Minibinder mutations against an ANTAR domain-containing protein

The target is an ANTAR domain-containing protein from Micromonosporaceae.

Target sequence: PAAGRWPRFSAAAAEVGFAAVHALPMRLRSEVIGALNLFDTHPGALDQGKLRIGQALADVATIGLLQHRAVHRRDILTEQLQTALNSRVLIEQAKGVLAERLHVDVGEAFALLRNGARSRNRRLSDLAQAIVDGSEQLAPGTAANLSA

Starting binder: MLIAIIAPLLDKDDLVAILAKLDSNGNITVDVVPITDEEKKKIKEEDGMYVFTLTDPNGNKFPVPVPKDAVKLN

Predicted complex (target, then binder):
């Protein structure tokens, strides 16, 4: 369908500085529970890294919305989403960086990230942040010889 | 990258927007805001989409297309 492309909407989005808009499904089984839009300043198709981040956000938001409906507290929803998304998105970004930098698939990148965090006795999200912002690098051989 | 999610919160008519801004360092800022009745009145329609004009916490307005089957409007 045209869910990933909105020519008329893309022109409106460009007026506010976005170059691309992507729609992602938010379903629980067969029920539609909401709509998710990704706004990107870069043109073109949604790359695999951004797609994974978008899907992770949709999954987390789905859980958060269901929990909120049971508890009826919006302030809890905001806090839960903020916490879960910070960790999840950083890990997905780090997986993407590692996959691209080391020419491995994202499953292997995740294993490297997880093992790297364990060997450094660090939180997975903290190491992921360092990978994303470029302050640390990760590879089995490079990790053994790494001075930075 | 900005992510906007529009979904019913408590009741089918109680719409909220979940706004997530992701910076290049991996930082995410999340805000959950209600869709006001005035915003609902300003919704535009485009080929199977409702187009909301939302305001982020910084005051910036942006359009959000939502498939008509994802939300119920009168």
């Amino acid at each position: 369908p045209a869910a990933g492309r909105w020519p008329r909407f893309s022109a409106a989005a460009a007026e506010v500085g976005f170059a691309a808009v992507h729609a992602l499904p938010m379903r629980l089984r067969s029920e539609v529970i909401g709509a998710l839009n990704l706004f990107d300043t870069h043109p073109g198709a949604l790359d695999q890294g951004k797609l994974r981040i978008g899907q992770a956000l949709a999954d987390v938001a789905t859980i958060g919305l269901l929990q909120h409906r049971a508890v009826h507290r919006r302030d809890i929803l905001t806090e839960q989403l903020q916490t879960a998304l910070n960790s999840r998105v950083l890990i997905e970004q780090a997986k993407g960086v590692l996959a691209e930098r080391l020419h491995v698939d994202v499953g292997e990148a995740f294993a490297l990230l997880r093992n790297g965090a364990r060997s450094r006795n660090r939180r997975l999200s903290d190491l992921a942040q360092a990978i994303v912002d470029g302050s640390e690098q990760l590879a089995p051989g490079t990790a053994a010889n790494l001075s930075a | 990258m900005l992510i906007a999610i529009i979904a019913p919160l408590l009741d089918k008519d109680d719409l909220v927007a979940i706004l997530a801004k992701l910076d290049s360092n991996g930082n995410i800022t999340v805000d959950v805001v209600p869709i006001t009745d005035e915003e609902k009145k300003k919704i535009k329609e485009e080929d199977g989409m409702y187009v909301f004009t939302l305001t982020d916490p910084n005051g910036n307005k942006f359009p959000v297309p939502v498939p008509k089957d994802a939300v119920k409007l009168n």

All structures and binding outcomes here are computational predictions, with nothing measured in the lab.

Trial 1 makes P65L in the binder's sixth strand, where the proline lies against target F9 and V21 and its backbone hydrogen-bonds to target N37. In the P65L variant, predicted recognition of the target is better, and it becomes the incumbent. The leucine keeps F9 and the hydrogen bond while trading V21 for target W6 and A23. Its longer hydrophobic side chain probably fills this aromatic patch more completely.

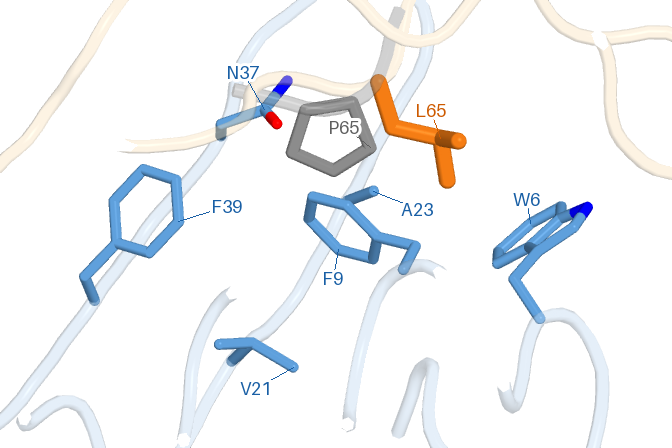
P65L near target W6, F9, V21, A23 and N37, with the old side chain gray, the new one orange and target residues blue. The close-ups each come from a single predicted structure, whose polar contacts are dashed; the text goes by what most predictions agree on, which may be fewer bonds.

Trial 2 makes I28P in the binder's third strand. The isoleucine touches target L85 and N86 and has a backbone hydrogen bond to target Q82. I28P is expected to weaken the complex relative to the incumbent, and is dropped. The proline retains Q82 and N86 but exchanges L85 for target V89. Its ring restricts the backbone and removes an amide hydrogen, which may suit this strand poorly.

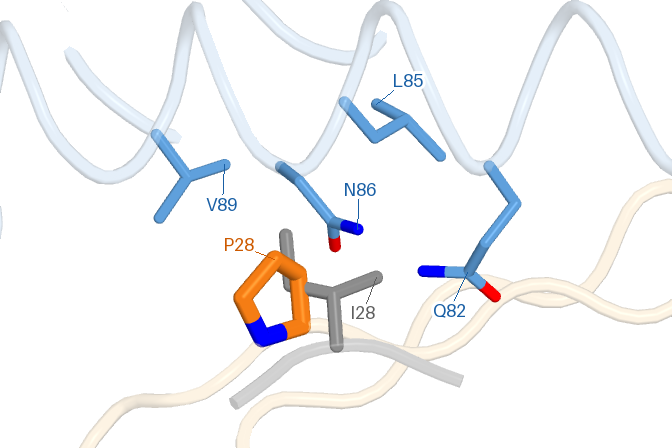
I28P beside target Q82, L85, N86 and V89.

Trial 3 combines L10Y and E46K. Binder L10, in a loop, rests on target R69. Binder E46, in the fourth strand, contacts target W6 and R8 and hydrogen-bonds to the backbone of R8 and F9. The binder bearing both is predicted to stick far worse than the incumbent, so neither is kept. The tyrosine adds hydrogen bonds to the backbone of target H72 and R73, but the lysine only grazes W6. Losing an acid that can accept backbone hydrogen bonds next to an arginine is a plausible cause, though the tyrosine may contribute.

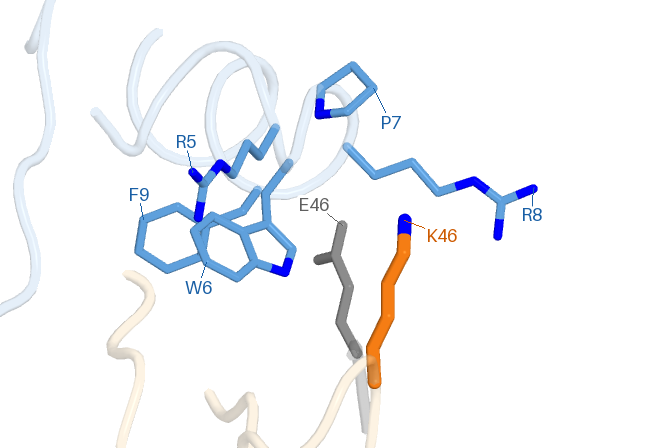
E46K beside target R5, W6, P7, R8 and F9.

Trial 4 makes I28F, replacing the binder isoleucine that contacts target Q82, L85 and N86. The I28F variant should bind about as well as the incumbent, which stays in place. The phenylalanine reaches target I53 and V89, and the backbone hydrogen bond moves from Q82 to N86. The site appears to have room for a larger hydrophobic group, with new contacts roughly offsetting lost ones.

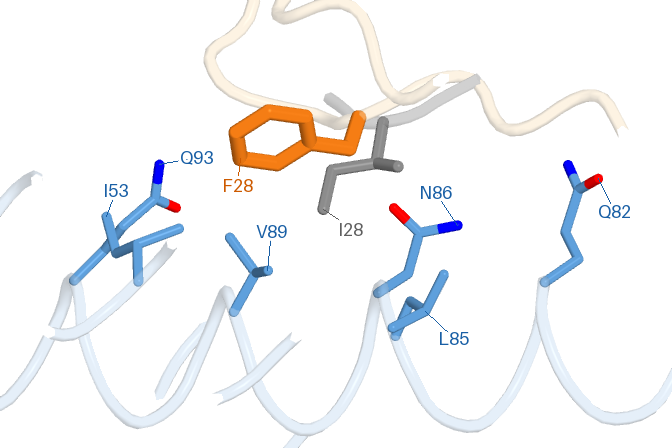
I28F among target I53, Q82, L85, N86, V89 and Q93.

Trial 5 combines I3E, I5M and V32Y. In the binder's first strand, I3 sits against target L38 and L57, and I5 against target M26, L36, A58 and L57. Binder V32, in the third strand, meets target R74, L77 and T78. The predicted outcome for engagement of the target is a large loss, and all three are discarded. The glutamate takes over binder L2's contact with target F18 and its backbone pairing with F39, suggesting that the strand has slipped. The methionine makes only faint contact, and the tyrosine keeps just R74. A charge on the strand's hydrophobic face could drive the shift, but no mutation is isolated.

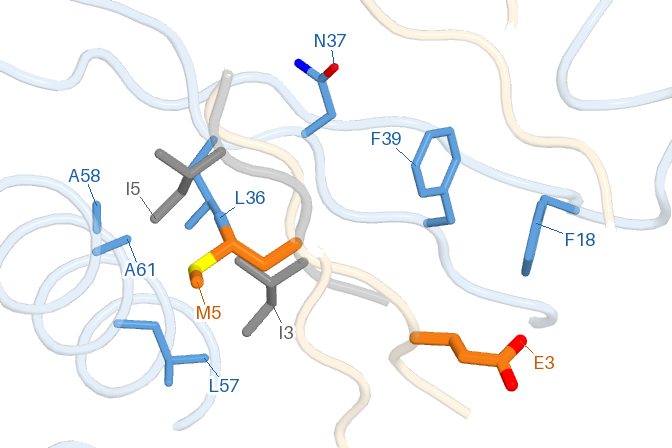
I3E and I5M near target F18, L36, N37, F39, L57, A58 and A61, with the old binder laid onto the new pose.

Trial 6 combines V16F, V32I and E46K. Binder V16, in the second strand, brushes target L65, binder V32 contacts target R74, L77 and T78, and binder E46 holds the target's W6 to F9 segment. When these are introduced, the modelled complex is much weaker than the incumbent's, and none is retained. The phenylalanine reaches R74 and the isoleucine keeps the valine's neighbors, though not its backbone hydrogen bond to T78. The lysine has no stable contact, adding to the suspicion that position 46 needs its acid.

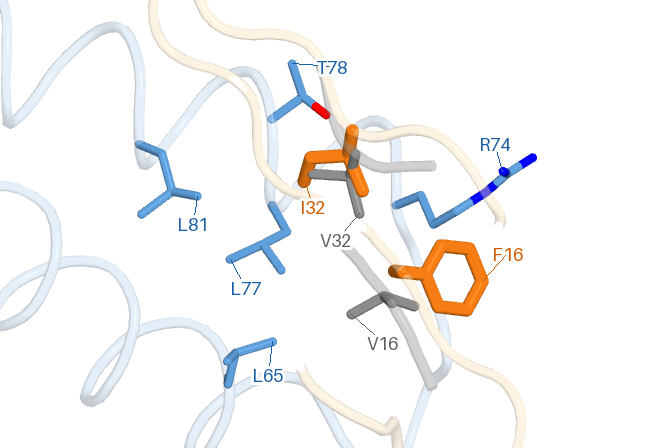
V16F and V32I beside target L65, R74, L77, T78 and L81.

Trial 7 combines L2M and I3V in the first strand. Binder L2 touches target F18 and F39 and pairs with the F39 backbone, while binder I3 touches target L38 and L57. In this variant, predicted recognition is better than the incumbent's, and both mutations carry forward. The new residues keep the same partners, while binder M1 gains target L46 and binder I5 trades L57 for target A61. The strand may seat more comfortably, but the contacts do not show which mutation helps.

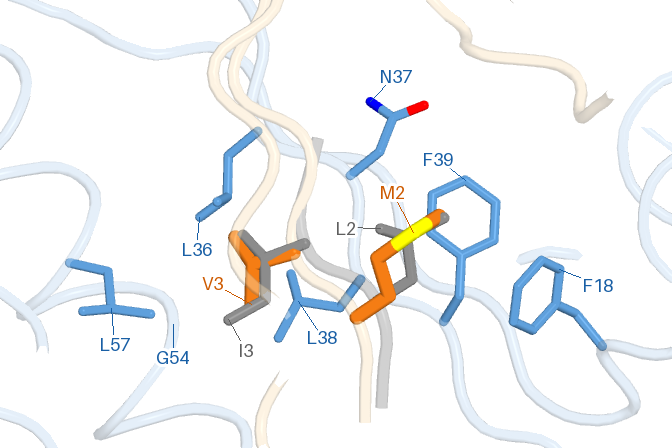
L2M and I3V against target F18, L36, N37, L38, F39, G54 and L57.

Trial 8 makes A70S in a loop near the binder's C terminus, where the alanine rests on target G34. A70S is expected to weaken the complex, so the incumbent stands. The serine touches target V32 and I33 as well as G34, and the contacts alone do not explain the loss. One possibility is that its hydroxyl is partly buried without a hydrogen-bond partner.

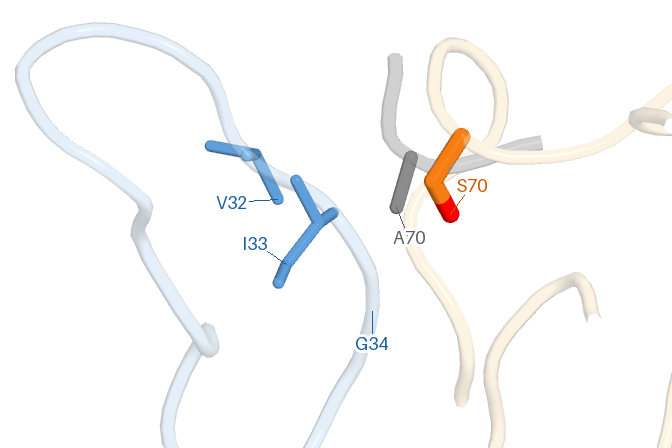
A70S beside target V32, I33 and G34.

Trial 9 combines L9F and P63I. Binder L9, in a loop, touches target H68 and has a backbone hydrogen bond to target R69. Binder P63, in the sixth strand, sits on target F9, A12 and A13. The binder bearing both is predicted to stick far worse than the incumbent and is set aside. The phenylalanine contacts target L65, H68 and R69 without the hydrogen bond, and the isoleucine retains only A12. The compact proline may fit this helix face better, although either mutation could be responsible.

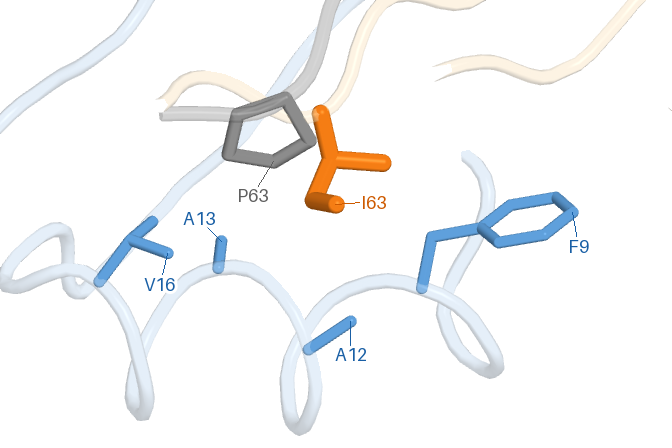
P63I beside target F9, A12, A13 and V16.

Trial 10 combines L10A, E45Q and L65E. Binder L10 now lies on target H72, binder E45 in the fourth strand skims target R8, and binder L65 covers target W6, F9 and A23. This variant should bind much less tightly than the incumbent and is not kept. The alanine still touches H72, the glutamine has no lasting contact, and the new glutamate keeps W6 and F9 but loses A23. A carboxylate in this hydrophobic patch is the likeliest cost, since it must shed water to sit there.

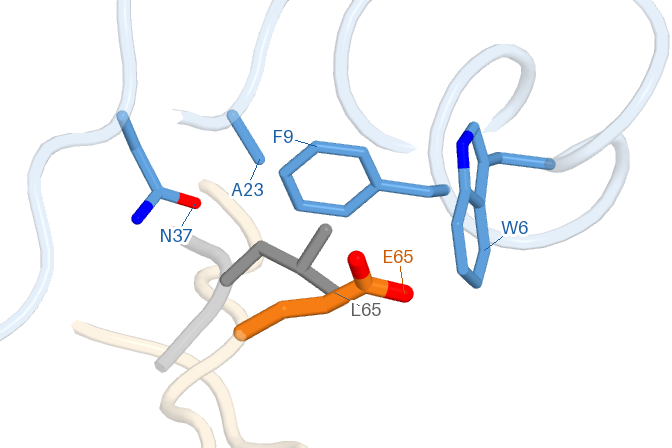
L65E among target W6, F9, A23 and N37.

Trial 11 makes A7P in the binder's first strand, where the alanine lightly touches target I33, G34 and L65. The predicted outcome for engagement is a large loss against the incumbent, and the alanine stays. The proline grazes only I33 and G34, while binder P8 loses its backbone hydrogen bond to target R69 and binder L9 leaves target H68. Consecutive prolines probably force an unsuitable shape on the end of the strand.

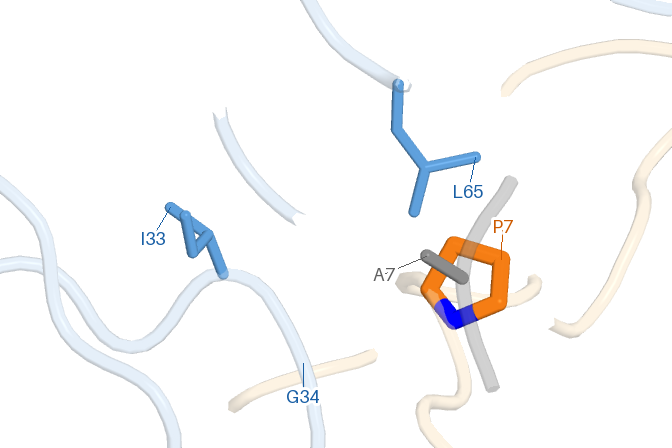
A7P beside target I33, G34 and L65.

Trial 12 combines A20T and E46Q. Binder A20, in the second strand, is in slight contact with target L57, and binder E46 engages target W6, R8 and F9. When both are introduced, the modelled complex is much weaker, leaving the incumbent unchanged. The threonine settles against L57, while the glutamine keeps only W6 and loses the hydrogen bonds to the target backbone. Glutamine is close to glutamate in size, so the charge seems to matter, though crowding by the threonine cannot be excluded.

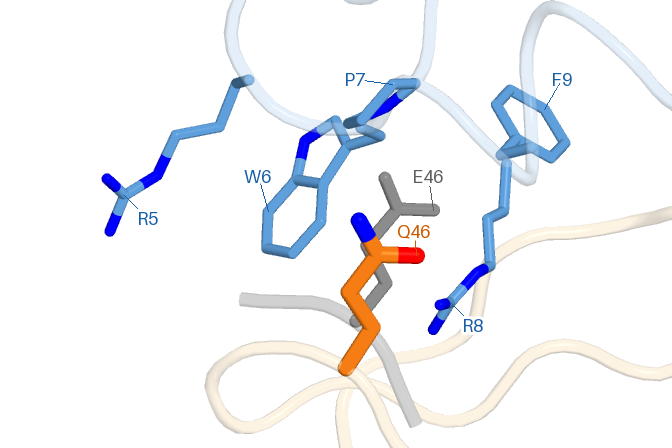
E46Q beside target R5, W6, P7, R8 and F9.

Trial 13 combines D14Y and L65V. Binder D14 is a loop residue with no persistent target contact, and binder L65 spans target W6, F9 and A23. In this variant, predicted recognition is far poorer than the incumbent's, and both mutations are dropped. The tyrosine merely brushes target R74. The valine keeps F9 and the backbone hydrogen bond to target N37 but loses W6 and A23. It is probably too short for the patch, although the tyrosine's effect is not separated.

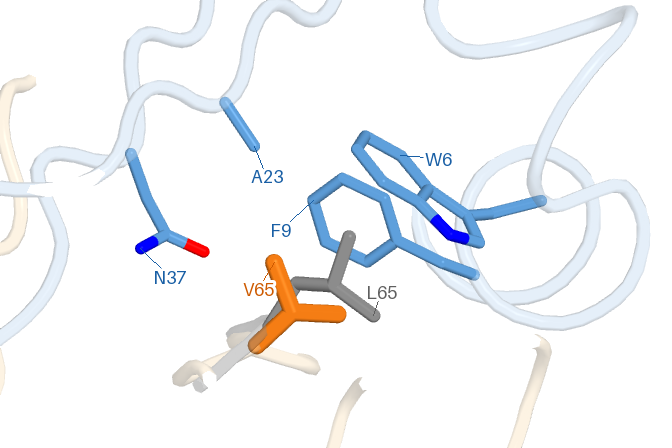
L65V among target W6, F9, A23 and N37.

Trial 14 combines P8L and L65P. Binder P8, in the first strand, has a backbone hydrogen bond to target R69, and binder L65 has one to target N37 alongside its W6, F9 and A23 contacts. The pair is expected to weaken the complex greatly, so the incumbent remains. The new leucine touches target I33 and L65, and the restored proline touches F9 and N37, but both hydrogen bonds disappear and binder M1 moves to target T41. Undoing the gain of trial 1 probably accounts for part of the loss, and P8L may add to it.

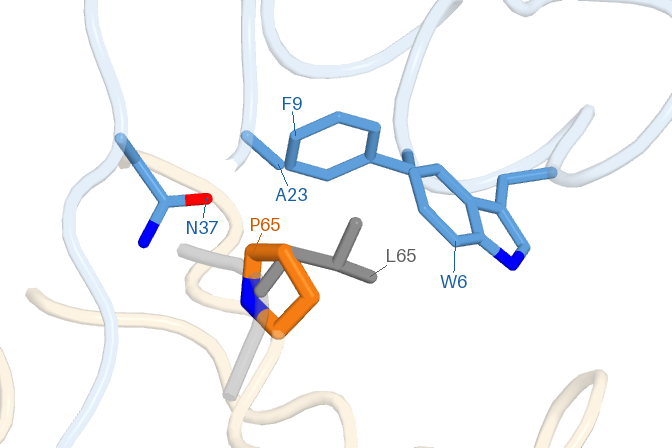
L65P among target W6, F9, A23 and N37.

Trial 15 combines A7G and D31E. Binder A7 skims target I33, G34 and L65, while binder D31, in the third strand, has no regular target partner. The binder bearing both is predicted to stick worse than the incumbent, and neither is adopted. The glycine loses the light touch on L65, the glutamate finds no partner, and binder M1 leaves target L46. These small changes explain little, but glycine may make the strand too flexible.

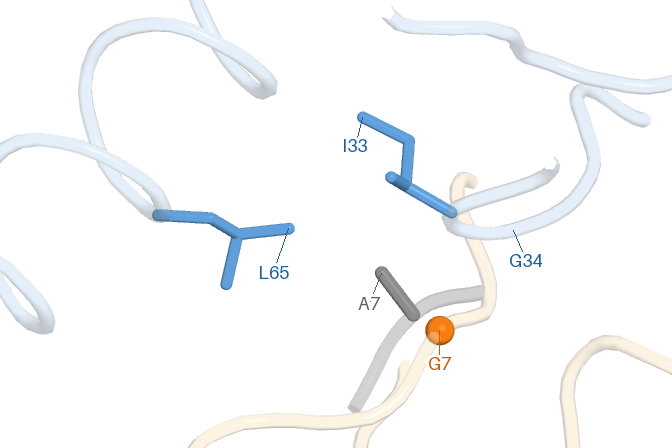
A7G beside target I33, G34 and L65.

Trial 16 combines L10D, V51L and V64A. Binder L10 rests on target H72, binder V51 in the fifth strand just reaches target F9, and binder V64 in the sixth lightly touches target F9, N37 and F39. This variant should bind more tightly than the incumbent, and replaces it. The leucine at 51 makes firm contact with target R8 and F9, the aspartate lies loosely by target R69 and H72, and the alanine grazes F9 and N37. Fuller packing around F9 and an acid near an arginine could both help, but the credit cannot be assigned.

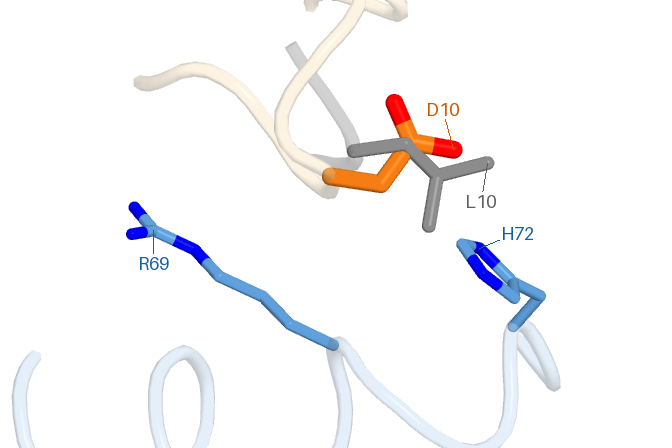
L10D beside target R69 and H72.

The best design overall is that of trial 16, carrying L2M, I3V, L10D, V51L, V64A and P65L. It is predicted to bind far better than the starting design, with a confidently modelled interface.

Final binder: MMVAIIAPLDDKDDLVAILAKLDSNGNITVDVVPITDEEKKKIKEEDGMYLFTLTDPNGNKFPALVPKDAVKLN

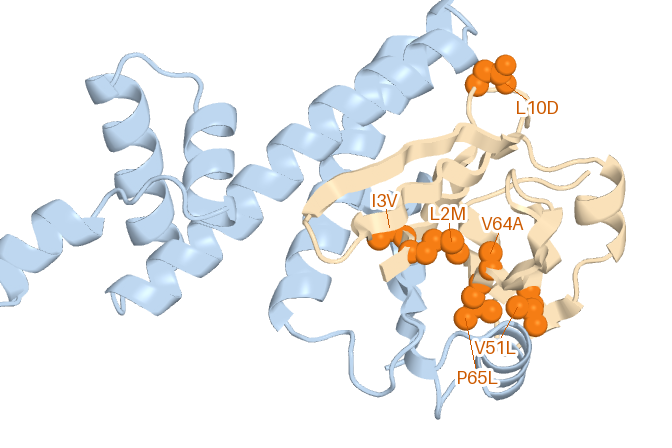
The final complex, with the target pale blue, the binder pale orange and side chains that differ from the start as orange spheres.

Against this target, the predictions favor a first strand whose backbone pairs through binder positions 2, 4 and 6 with target F39, N37 and A35. Its side chains are hydrophobic, with methionine at 2 against target F18 and F39, valine at 3 against L38 and L57, and isoleucine at 5 against M26, L36, A58 and A61. Binder I18, L22, I28, V30 and V32 add a nonpolar surface along the target's helices, and position 28 also tolerates phenylalanine.

Around target W6, R8 and F9, the predictions favor leucine at binder position 65, the only improvement traced to a single mutation. Glutamate at 46, proline at 63 and leucine at 51 complete this patch, though their support comes from combined mutations.

The predictions disfavor proline at binder positions 7, 28 and 65, and serine at 70. Less certainly, because other mutations came with them, they argue against glutamate at 3 or 65, valine at 65, glycine at 7, and lysine or glutamine at 46.